# Fitting a nanobody to the sheet of a YwqK family antitoxin

A surface that mixes aromatic rings with charged side chains poses a double problem: a binder must cover the nonpolar patches without stripping water from charges it cannot pair. The target here, a YwqK family antitoxin from an unclassified member of the Bacteroidota, presented such a surface across its strands and adjoining loops. All structures and changes in binding described below were computed predictions, not measurements.

Target sequence: MKTISQLFPVALMTLFFIGCGPELKKNYWENGNTRSILEYKGEMLNGTATWYFENGNKEQEVTYLNNELNGPMIRWYSNGMVETTTIYVLGNLEGKALTYNEKGRLISEENYLRDTLNGSFAIWYDDGTYKIKGQYDMGLFNGQWTYYDVLGSIIGVGNYVKGTGMQKAWWPNGKLKREIPYVNNLKEGVERWFDENGDLENTVYYRDGTRIENPE

Starting nanobody (VHH): EVQLVESGGGVVQPGGSLRLSCAASGFTLGFYIMHWVRQAPGKGPEWVSSINEGTGTTLYADSVKGRFTISRDNSKNTLYLQMNSLRPEDTALYYCARTNHPAVTGYDLDLLIEYSSQGTLVTVSS

Computed backbone of the complex, before any changes:
């Protein structure tokens, strides 16, 4: 016959361990591999949320605080290389958002303040040369924007003050190819296109980003 | 490997309807901003519609607003474009696209497209 102490400690330990811990909700691919693991506290997402490719490699991982994204977000290619890193603070994008190609080379950088693009912006070709280089002032084009071809030649330049300015592009022979006016990040006014001889070839009119007929 | 495969193009009379599909593989469609883009013969690409990641907020070009509807089915990893009240000026090659970036850089849309489908022809003629 077992002693009273063995029965009582087991019952107390069982009741002590019936507390609520974090709850995991899992989903699966048709092949049986894990598709996602979501951590909950009660009815709210709280902790890590991870999605997987069918091959078992991670696809995306984020951190929640009571249903809000809060902390790093990482996205991967199916080969296991990092695709994108971003930072959330209480549901908002903050700081650098970086994107890499499948070989691990940086191909874009975006900077955010409270979900809004703010600061430097860059896109690169796979060989590490610039494709687009510019900056934002709270979502608006600002300063000089430069556009490059695959050989590193400048094919376009935009000059903006808080979303207002002019974009120009050139033919390889150095003659003006086009000019596009902007107001508040939207095409506004007269867009002109020129042929390789420098002659005006086409005119397009815009208001609030929408093409309109010639206002005279 | 990231791939986008479209279907559903064809010939239709003015006023008719078509539904385009774009099946994604190699990525979860709902994690990305997805687009429909069209290119009429002899013209440059024209943005048609977008659907945001997560929330699924939709945007439309003025030329199609009220007639076209973008949607997605995350269980099938498929993007759709429902096109109603079609007009001859809607005739174009339609393709779906994924971007990693906001659509606004002040330069050509195709510099931002990372992956796209090959396109399906929609012809609207009497």
């Amino acid at each position: 016959m077992k002693t009273i102490s063995q029965l009582f400690p087991v019952a107390l330990m069982t009741l002590f361990f019936i507390g609520c811990g974090p709850e995991l909700k899992k989903n699966y691919w048709e092949n049986g591999n894990t598709r996602s693991i979501l951590e909950y506290k009660g009815e709210m997402l709280n902790g890590t949320a991870t999605w997987y490719f069918e091959n078992g490699n991670k696809e995306q991982e984020v951190t929640y605080l009571n249903n809000e994204l809060n902390g790093p977000m990482i996205r991967w290619y199916s080969n296991g290389m990092v695709e994108t890193t971003t930072i959330y603070v209480l549901g908002n994008l903050e700081g650098k958002a970086l994107t890499y190609n499948e070989k691990g080379r940086l191909i874009s950088e975006e900077n955010y303040l409270r979900d809004t693009l703010n600061g430097s912006f860059a896109i690169w070709y796979d060989d590490g040369t610039y494709k687009i280089k510019g900056q934002y002032d709270m979502g608006l084009f600002n300063g000089q924007w430069t556009y490059y071809d695959v050989l590193g030649s400048i094919i376009g330049v935009g000059n903006y003050v808080k979303g207002t300015g002019m974009q120009k592009a050139w033919w390889p022979n150095g003659k003006l190819k086009r000019e596009i006016p902007y107001v508040n990040n939207l095409k506004e006014g007269v867009e002109r296109w020129f042929d390789e001889n420098g002659d005006l070839e086409n005119t397009v009119y815009y208001r609030d980003g929408t093409r309109i007929e010639n206002p005279e | 490997e990231v791939q986008l495969v479209e279907s559903g193009g064809g010939v239709v009379q003015p006023g008719g309807s078509l539904r385009l599909s774009c099946a994604a593989s190699g990525f979860t469609l709902g994690f990305y901003i997805m687009h429909w883009v069209r290119q009429a013969p002899g013209k440059g690409p024209e943005w048609v519609s977008s659907i945001n990641e997560g929330t699924g907020t939709t945007l439309y070009a003025d030329s199609v607003k009220g007639r076209f509807t973008i949607s997605r089915d995350n269980s099938k990893n498929t993007l759709y474009l429902q096109m109603n009240s079609l007009r001859p000026e809607d005739t174009a090659l339609y393709y779906c696209a994924r971007t990693n970036h906001p659509a606004v850089t002040g330069y050509d849309l195709d510099l931002l497209i990372e992956y796209s489908s090959q396109g399906t022809l929609v012809t609207v003629s009497s």

Residues are numbered sequentially along each chain, not by an antibody scheme. Each step was made on the best design so far, called the reference, and compared with it.

## CDR1 against target Trp51, Glu59 and Gln60

The first step, Phe31His + Val104Leu, underperformed the starting design by a wide margin in silico. Binder Phe31, in the CDR1 loop, had rested against target Trp51, Glu59 and Gln60, with its backbone hydrogen-bonded to target Arg75. Binder Val104, in CDR3, had only grazed target Tyr136. The variant could not be placed reliably on the target, and with two substitutions at once, neither could be blamed alone.

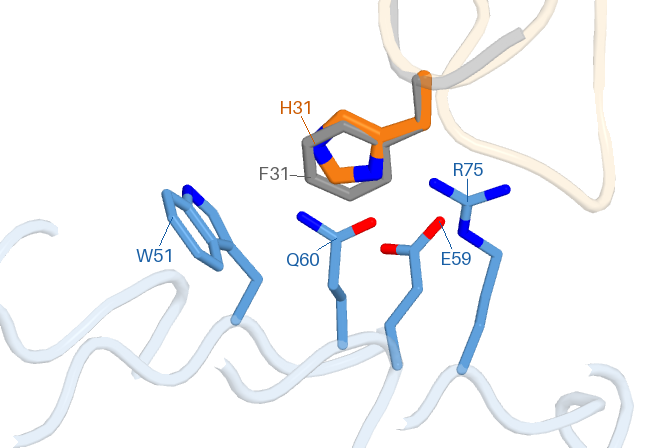
Phe31His is overlaid on the earlier pose, with the old side chain gray, the new one orange, and target Trp51, Glu59, Gln60 and Arg75 blue. Each close-up shows one of several predicted models, with close polar atoms joined by dashes; the description keeps to bonds found in a majority of the models.

Phe31Glu, tried alone, also fell far below the reference and gave no dependable model of the complex. It probably paid twice, removing a ring that could lie against target Trp51 and bringing a negative charge toward target Glu59.

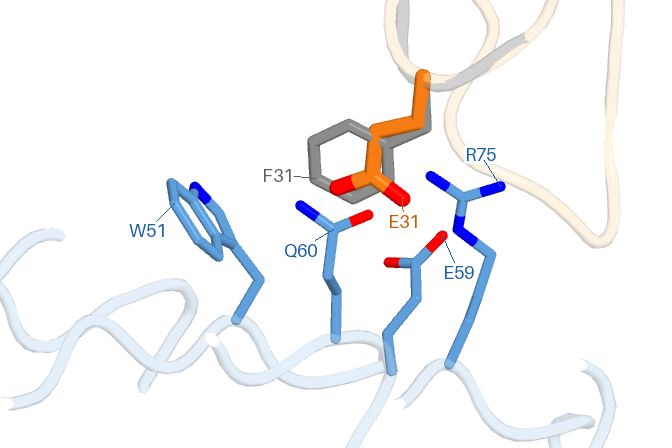
Phe31Glu is laid onto the earlier pose beside target Trp51, Glu59, Gln60 and Arg75.

Phe31Tyr + Thr105Val underperformed heavily as well. Tyrosine kept the ring and added only a hydroxyl, while binder Thr105 had held no lasting contact with the target. Both substitutions looked conservative, yet the pose became uncertain, and this step could not separate their effects.

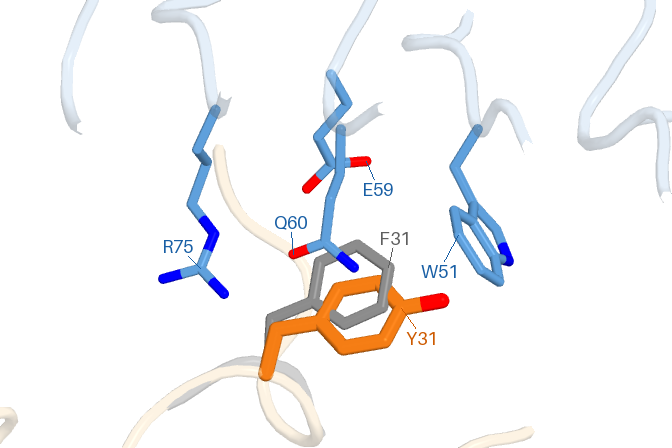
Phe31Tyr appears on the earlier pose with target Trp51, Glu59, Gln60 and Arg75.

With Phe27Ile + Phe31Asp, predicted binding was again much poorer. Binder Phe27 had just brushed target Glu59, and the variant had no convincing placement. Aspartate at position 31 plausibly shared the drawbacks of glutamate, though the substitution at 27 may have contributed. The starting design remained the reference.

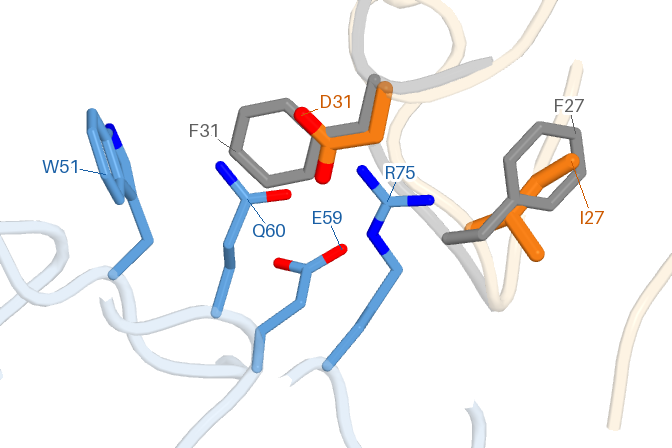
Phe27Ile + Phe31Asp is superimposed on the earlier pose, near target Trp51, Glu59, Gln60 and Arg75.

## CDR3 position 107 and the contacts around target Glu83

Tyr107Gly performed about the same as the reference in silico and was not kept. Binder Tyr107 had leaned on target Arg178, whereas glycine found no steady partner. The pose shifted, however, and binder Leu111 came to rest on target Ile132. Either that contact compensated or the tyrosine had contributed little.

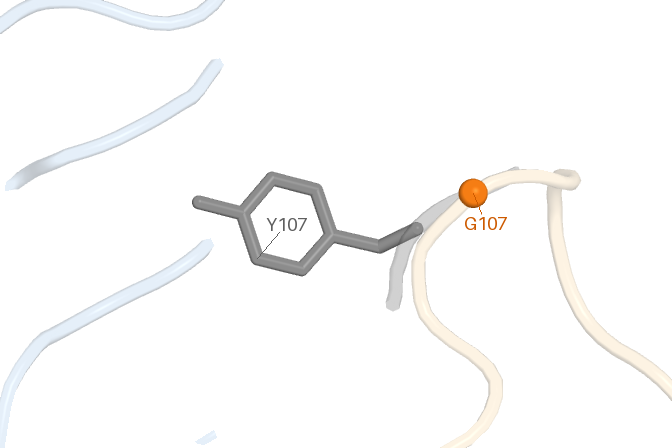
Tyr107Gly is shown with the old binder laid onto the new pose and no target residue near enough to draw.

Tyr32Asp sharply underperformed the reference. Binder Tyr32, in CDR1, had both lain against target Glu83 and hydrogen-bonded to it, and without it no reliable complex emerged. A likely reason is that aspartate replaced a hydrogen-bond donor with a charge that repels glutamate.

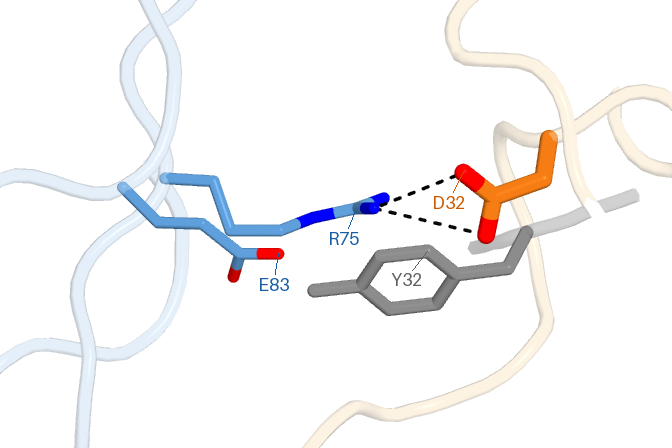
Tyr32Asp is shown with target Arg75 and Glu83.

Its neutral counterpart, Tyr32Asn, also did far worse than the reference and left the pose unresolved. Repulsion therefore could not be the whole explanation. Asparagine can donate a hydrogen bond, but like aspartate it probably lacked the reach and broad packing face of tyrosine.

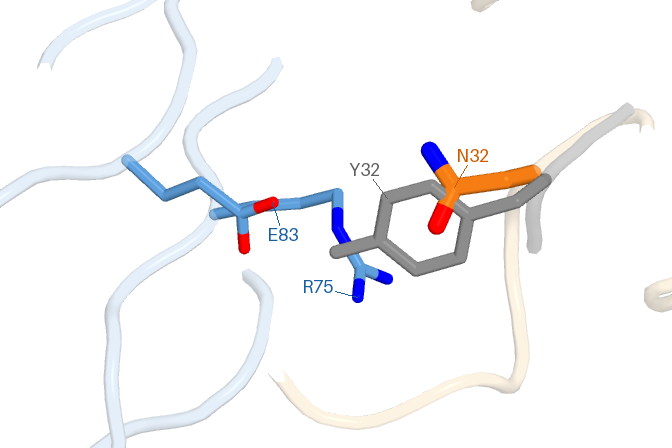
Tyr32Asn is drawn alongside target Arg75 and Glu83.

Back in CDR3, Tyr107His came out roughly level with the reference, which stayed in place. Where tyrosine had touched target Arg178, histidine sat against target Phe141 and hydrogen-bonded to Tyr147. A new hydrogen bond need not be a net gain, since both partners give up bonds to water to make it.

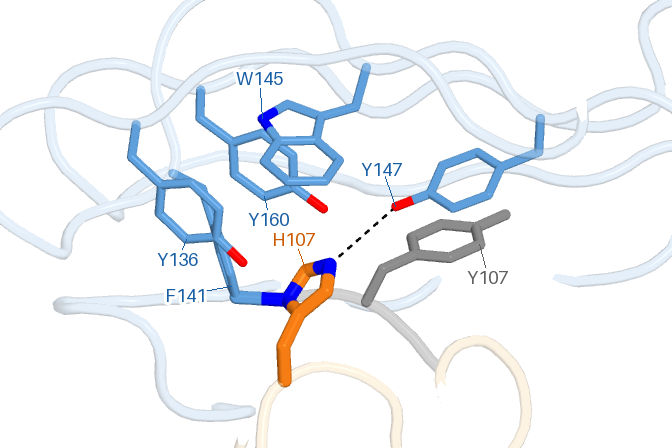
Tyr107His is shown among target Tyr136, Phe141, Trp145, Tyr147 and Tyr160, with the old binder laid onto the new pose.

A large drop in computed binding followed Arg98Ala. Binder Arg98, at the base of CDR3, had formed a salt bridge with target Glu83, and the alanine variant had no trustworthy pose. Binder Glu114 also lay near that target carboxylate, so the arginine may have served both as a partner and as a buffer between like charges.

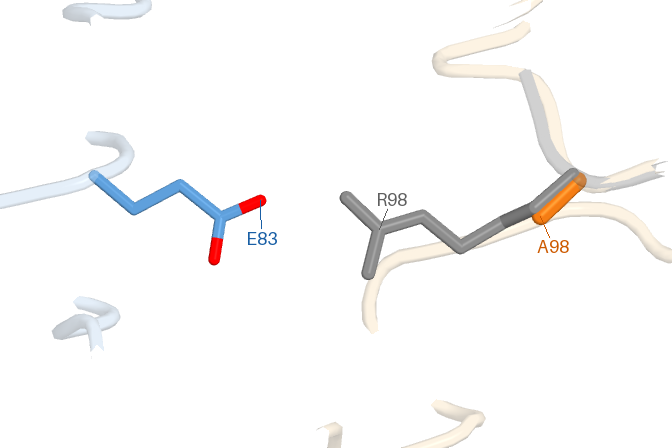
Arg98Ala is overlaid on the earlier pose next to target Glu83.

Tyr107Trp outperformed the starting design in silico and became the reference. The indole kept the contact with target Arg178 and spread over Tyr147, Ile155, Gly156, Gln167 and Ala169. As the pose adjusted, binder Asn100 gained hydrogen bonds to target Arg75 and Thr84, and binder Ala103 met target Phe121. The benefit could have come from wider nonpolar burial, from the reseated loop, or from both.

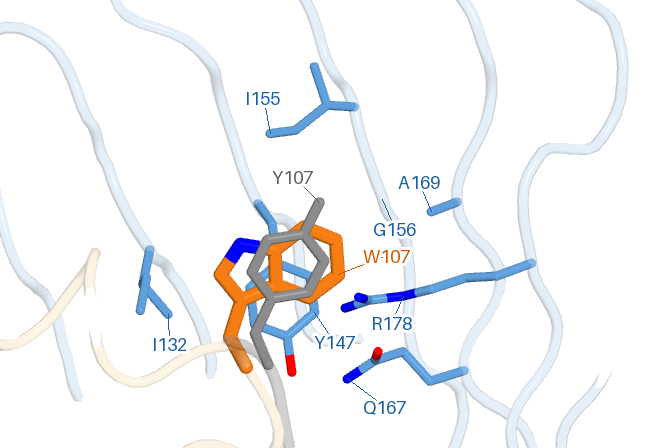
Tyr107Trp is shown with target Ile132, Tyr147, Ile155, Gly156, Gln167, Ala169 and Arg178.

## The CDR1 residues around target Glu59

On this new background, Thr28Arg underperformed by a large margin. Binder Thr28 had hydrogen-bonded to target Glu59 through both its backbone and its side chain. Arginine beside glutamate might seem attractive, but the variant could not be positioned with confidence. The short threonine probably supplied a close geometry that a long, flexible side chain could not reproduce.

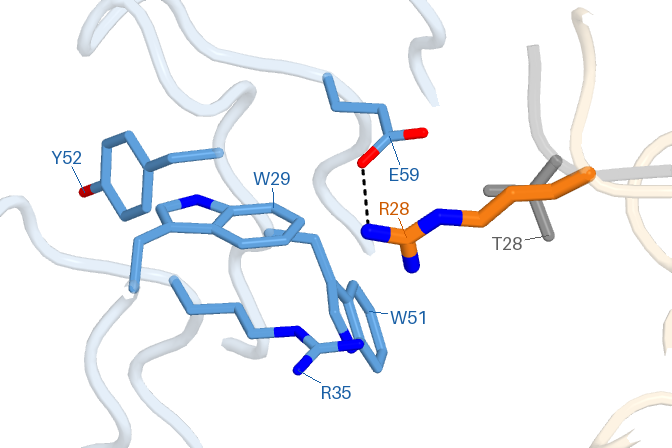
Thr28Arg is drawn with target Trp29, Arg35, Trp51, Tyr52 and Glu59.

Phe31Tyr, now on its own, ranked far beneath the reference. Phenylalanine had still been nestled against target Trp51, Glu59 and Gln60, and one added hydroxyl was enough to leave the pose in doubt. Every replacement tried here was more polar than phenylalanine, which suggested a snug site suited to a plain nonpolar ring.

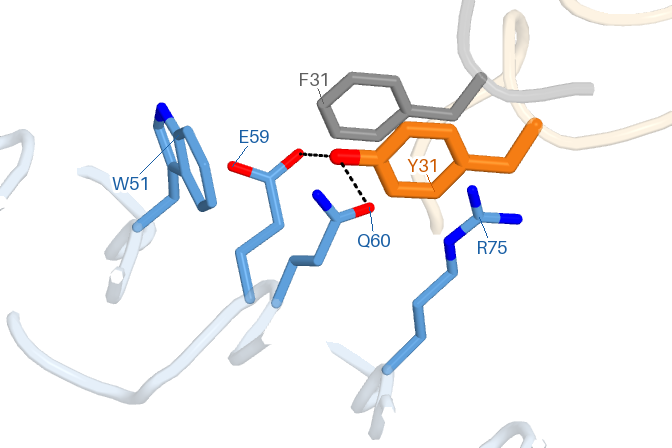
Phe31Tyr is shown against target Trp51, Glu59, Gln60 and Arg75.

Phe27Arg greatly underperformed too, with no settled pose. Binder Phe27 had made only glancing contact with target Phe53 and Glu59, too little to explain the loss. In many antibody domains this ring tucks inward to support CDR1, so it may have been holding binder Thr28, Phe31 and Tyr32 in position.

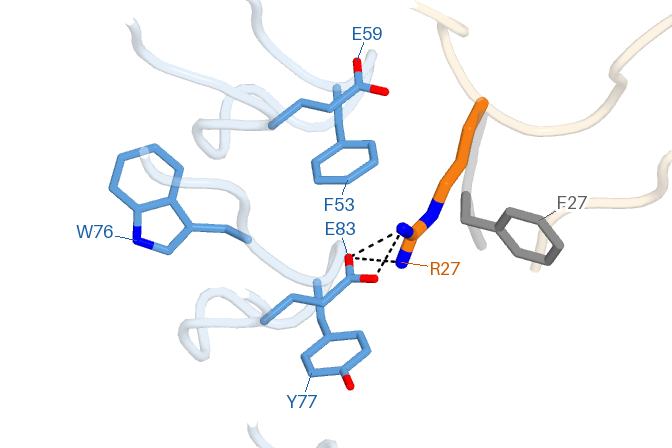
Phe27Arg appears with target Phe53, Glu59, Trp76, Tyr77 and Glu83.

## The middle of CDR3 and the start of CDR1

Ala103Arg far outperformed the reference in silico and was carried forward. Alanine had touched target Phe121, whereas arginine lay along target Leu93, Tyr112 and Leu117 and formed a salt bridge with Asp115. This patch seemed to suit both parts of arginine, offering nonpolar surface for its aliphatic stem and a carboxylate for its charged tip.

The pose moved as well. Binder Pro102 reached target Leu93, and binder Trp107 gained target Phe121 and Ile132. In exchange, binder Val104 lost its backbone hydrogen bond to target Tyr136 and its contact with Phe141, and binder Thr105 left target Phe121. The gain thus could not be assigned to the salt bridge alone.

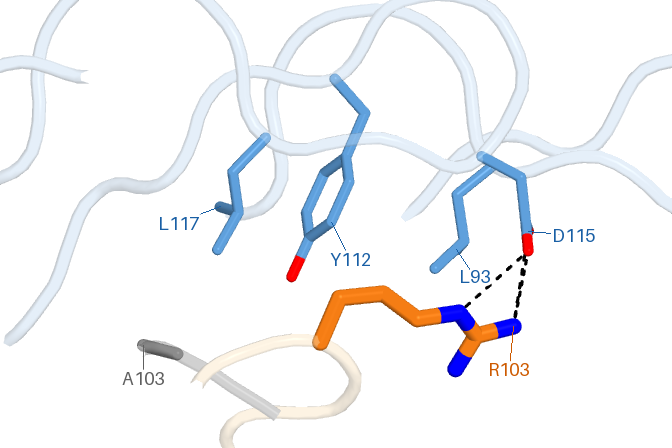
Ala103Arg is shown with target Leu93, Tyr112, Asp115 and Leu117, the old binder overlaid on the new pose.

Phe27Gly fell well short of this reference, a large loss that left no credible pose. The ring had only skimmed target Glu59, so direct contacts again offered little explanation. Losses with both a long charged side chain and no side chain at all were consistent with Phe27 shaping the loop.

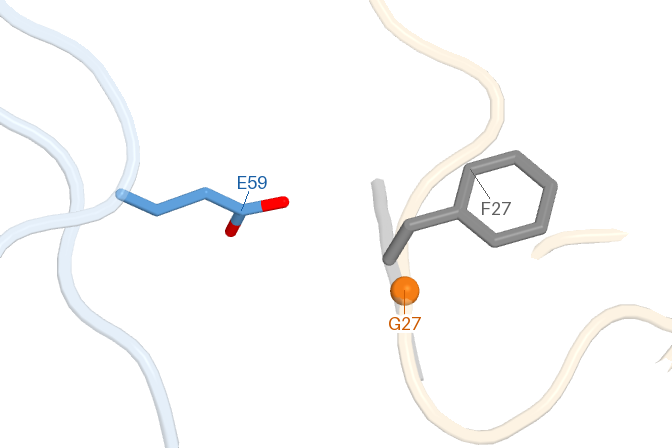
Phe27Gly is laid onto the earlier pose near target Glu59.

## The later part of CDR3 and the interface margins

Trp107Met + Tyr115Val outperformed the reference in silico, and both substitutions were kept. Binder Trp107 had by then been lying against target Phe121, Ile132, Phe141 and Trp145, with a hydrogen bond to Tyr136. Methionine retained only Phe121 and Trp145, and binder position 115 had no persistent target contact before or after. The contacts did not explain the gain. A flexible thioether may have fitted the aromatic patch more comfortably, or Val115 may have altered the base of the loop, but neither was tested alone.

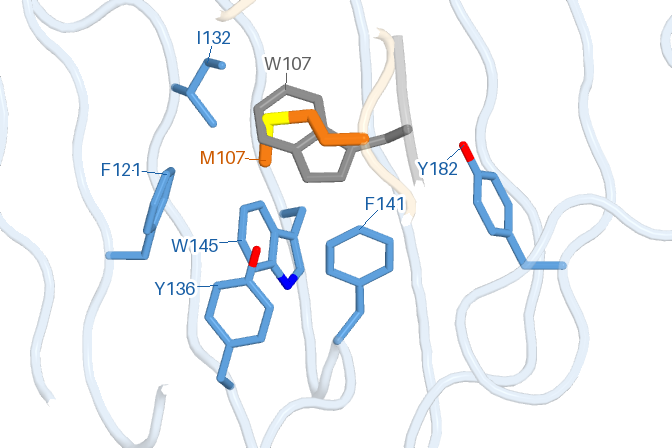
Trp107Met is drawn among target Phe121, Ile132, Tyr136, Phe141, Trp145 and Tyr182.

Ile33Asn + Thr55Ile left predicted binding essentially unchanged and was not adopted. Binder position 33 had no stable target partner in either form. In CDR2, Ile55 picked up a contact with target Ser5 that threonine had lacked. That contact near the target's N-terminus may have been worth little, or the two substitutions may have offset each other.

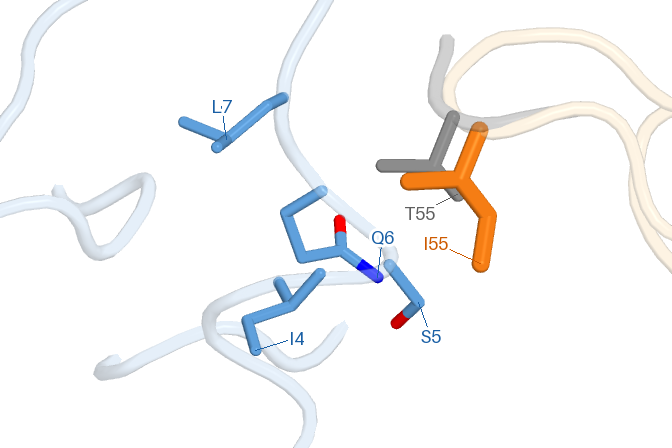
Thr55Ile is shown with target Ile4, Ser5, Gln6 and Leu7.

## The interface as a whole

The best design carried Ala103Arg + Tyr107Met + Tyr115Val relative to the start, with position 107 having passed through tryptophan. It far outperformed the starting nanobody in silico, and its interface was predicted with confidence.

Final sequence: EVQLVESGGGVVQPGGSLRLSCAASGFTLGFYIMHWVRQAPGKGPEWVSSINEGTGTTLYADSVKGRFTISRDNSKNTLYLQMNSLRPEDTALYYCARTNHPRVTGMDLDLLIEVSSQGTLVTVSS

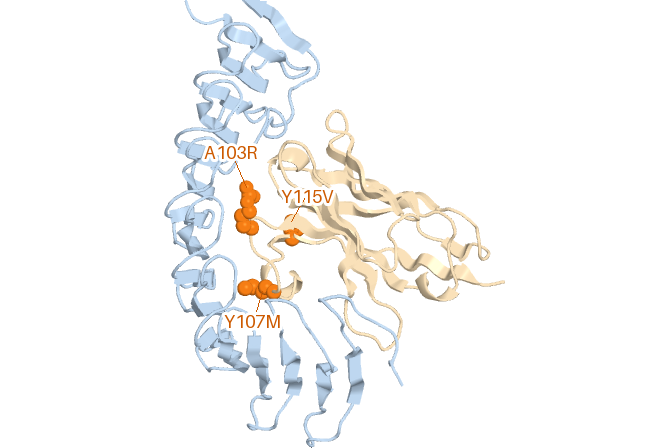
The final complex is shown with the target pale blue, the binder pale orange, and the side chains that differ from the start as orange spheres.

For CDR1, the predictions favored a short hydrogen-bonding threonine at 28 for target Glu59, phenylalanine at 31 against target Trp51 and its neighbors, and phenylalanine at 27, probably as loop support. At target Glu83, they favored keeping both the ring and hydroxyl of binder Tyr32 and the positive charge of binder Arg98.

In CDR3, they favored arginine at 103, running along nonpolar target residues to Asp115, and a sizeable hydrophobic side chain at 107: tryptophan or, better still when paired with Val115, methionine. The final model also linked binder Asn100 to target Arg75 and Thr84, binder His101 to target Glu110, and binder Asp108 to target Arg178 and Lys187, although no step varied those positions.

The predictions disfavored added polarity at 31, even a single hydroxyl, along with short polar side chains at 32, alanine at 98, glycine at 27, and arginine at 27 or 28 despite the nearby target glutamate.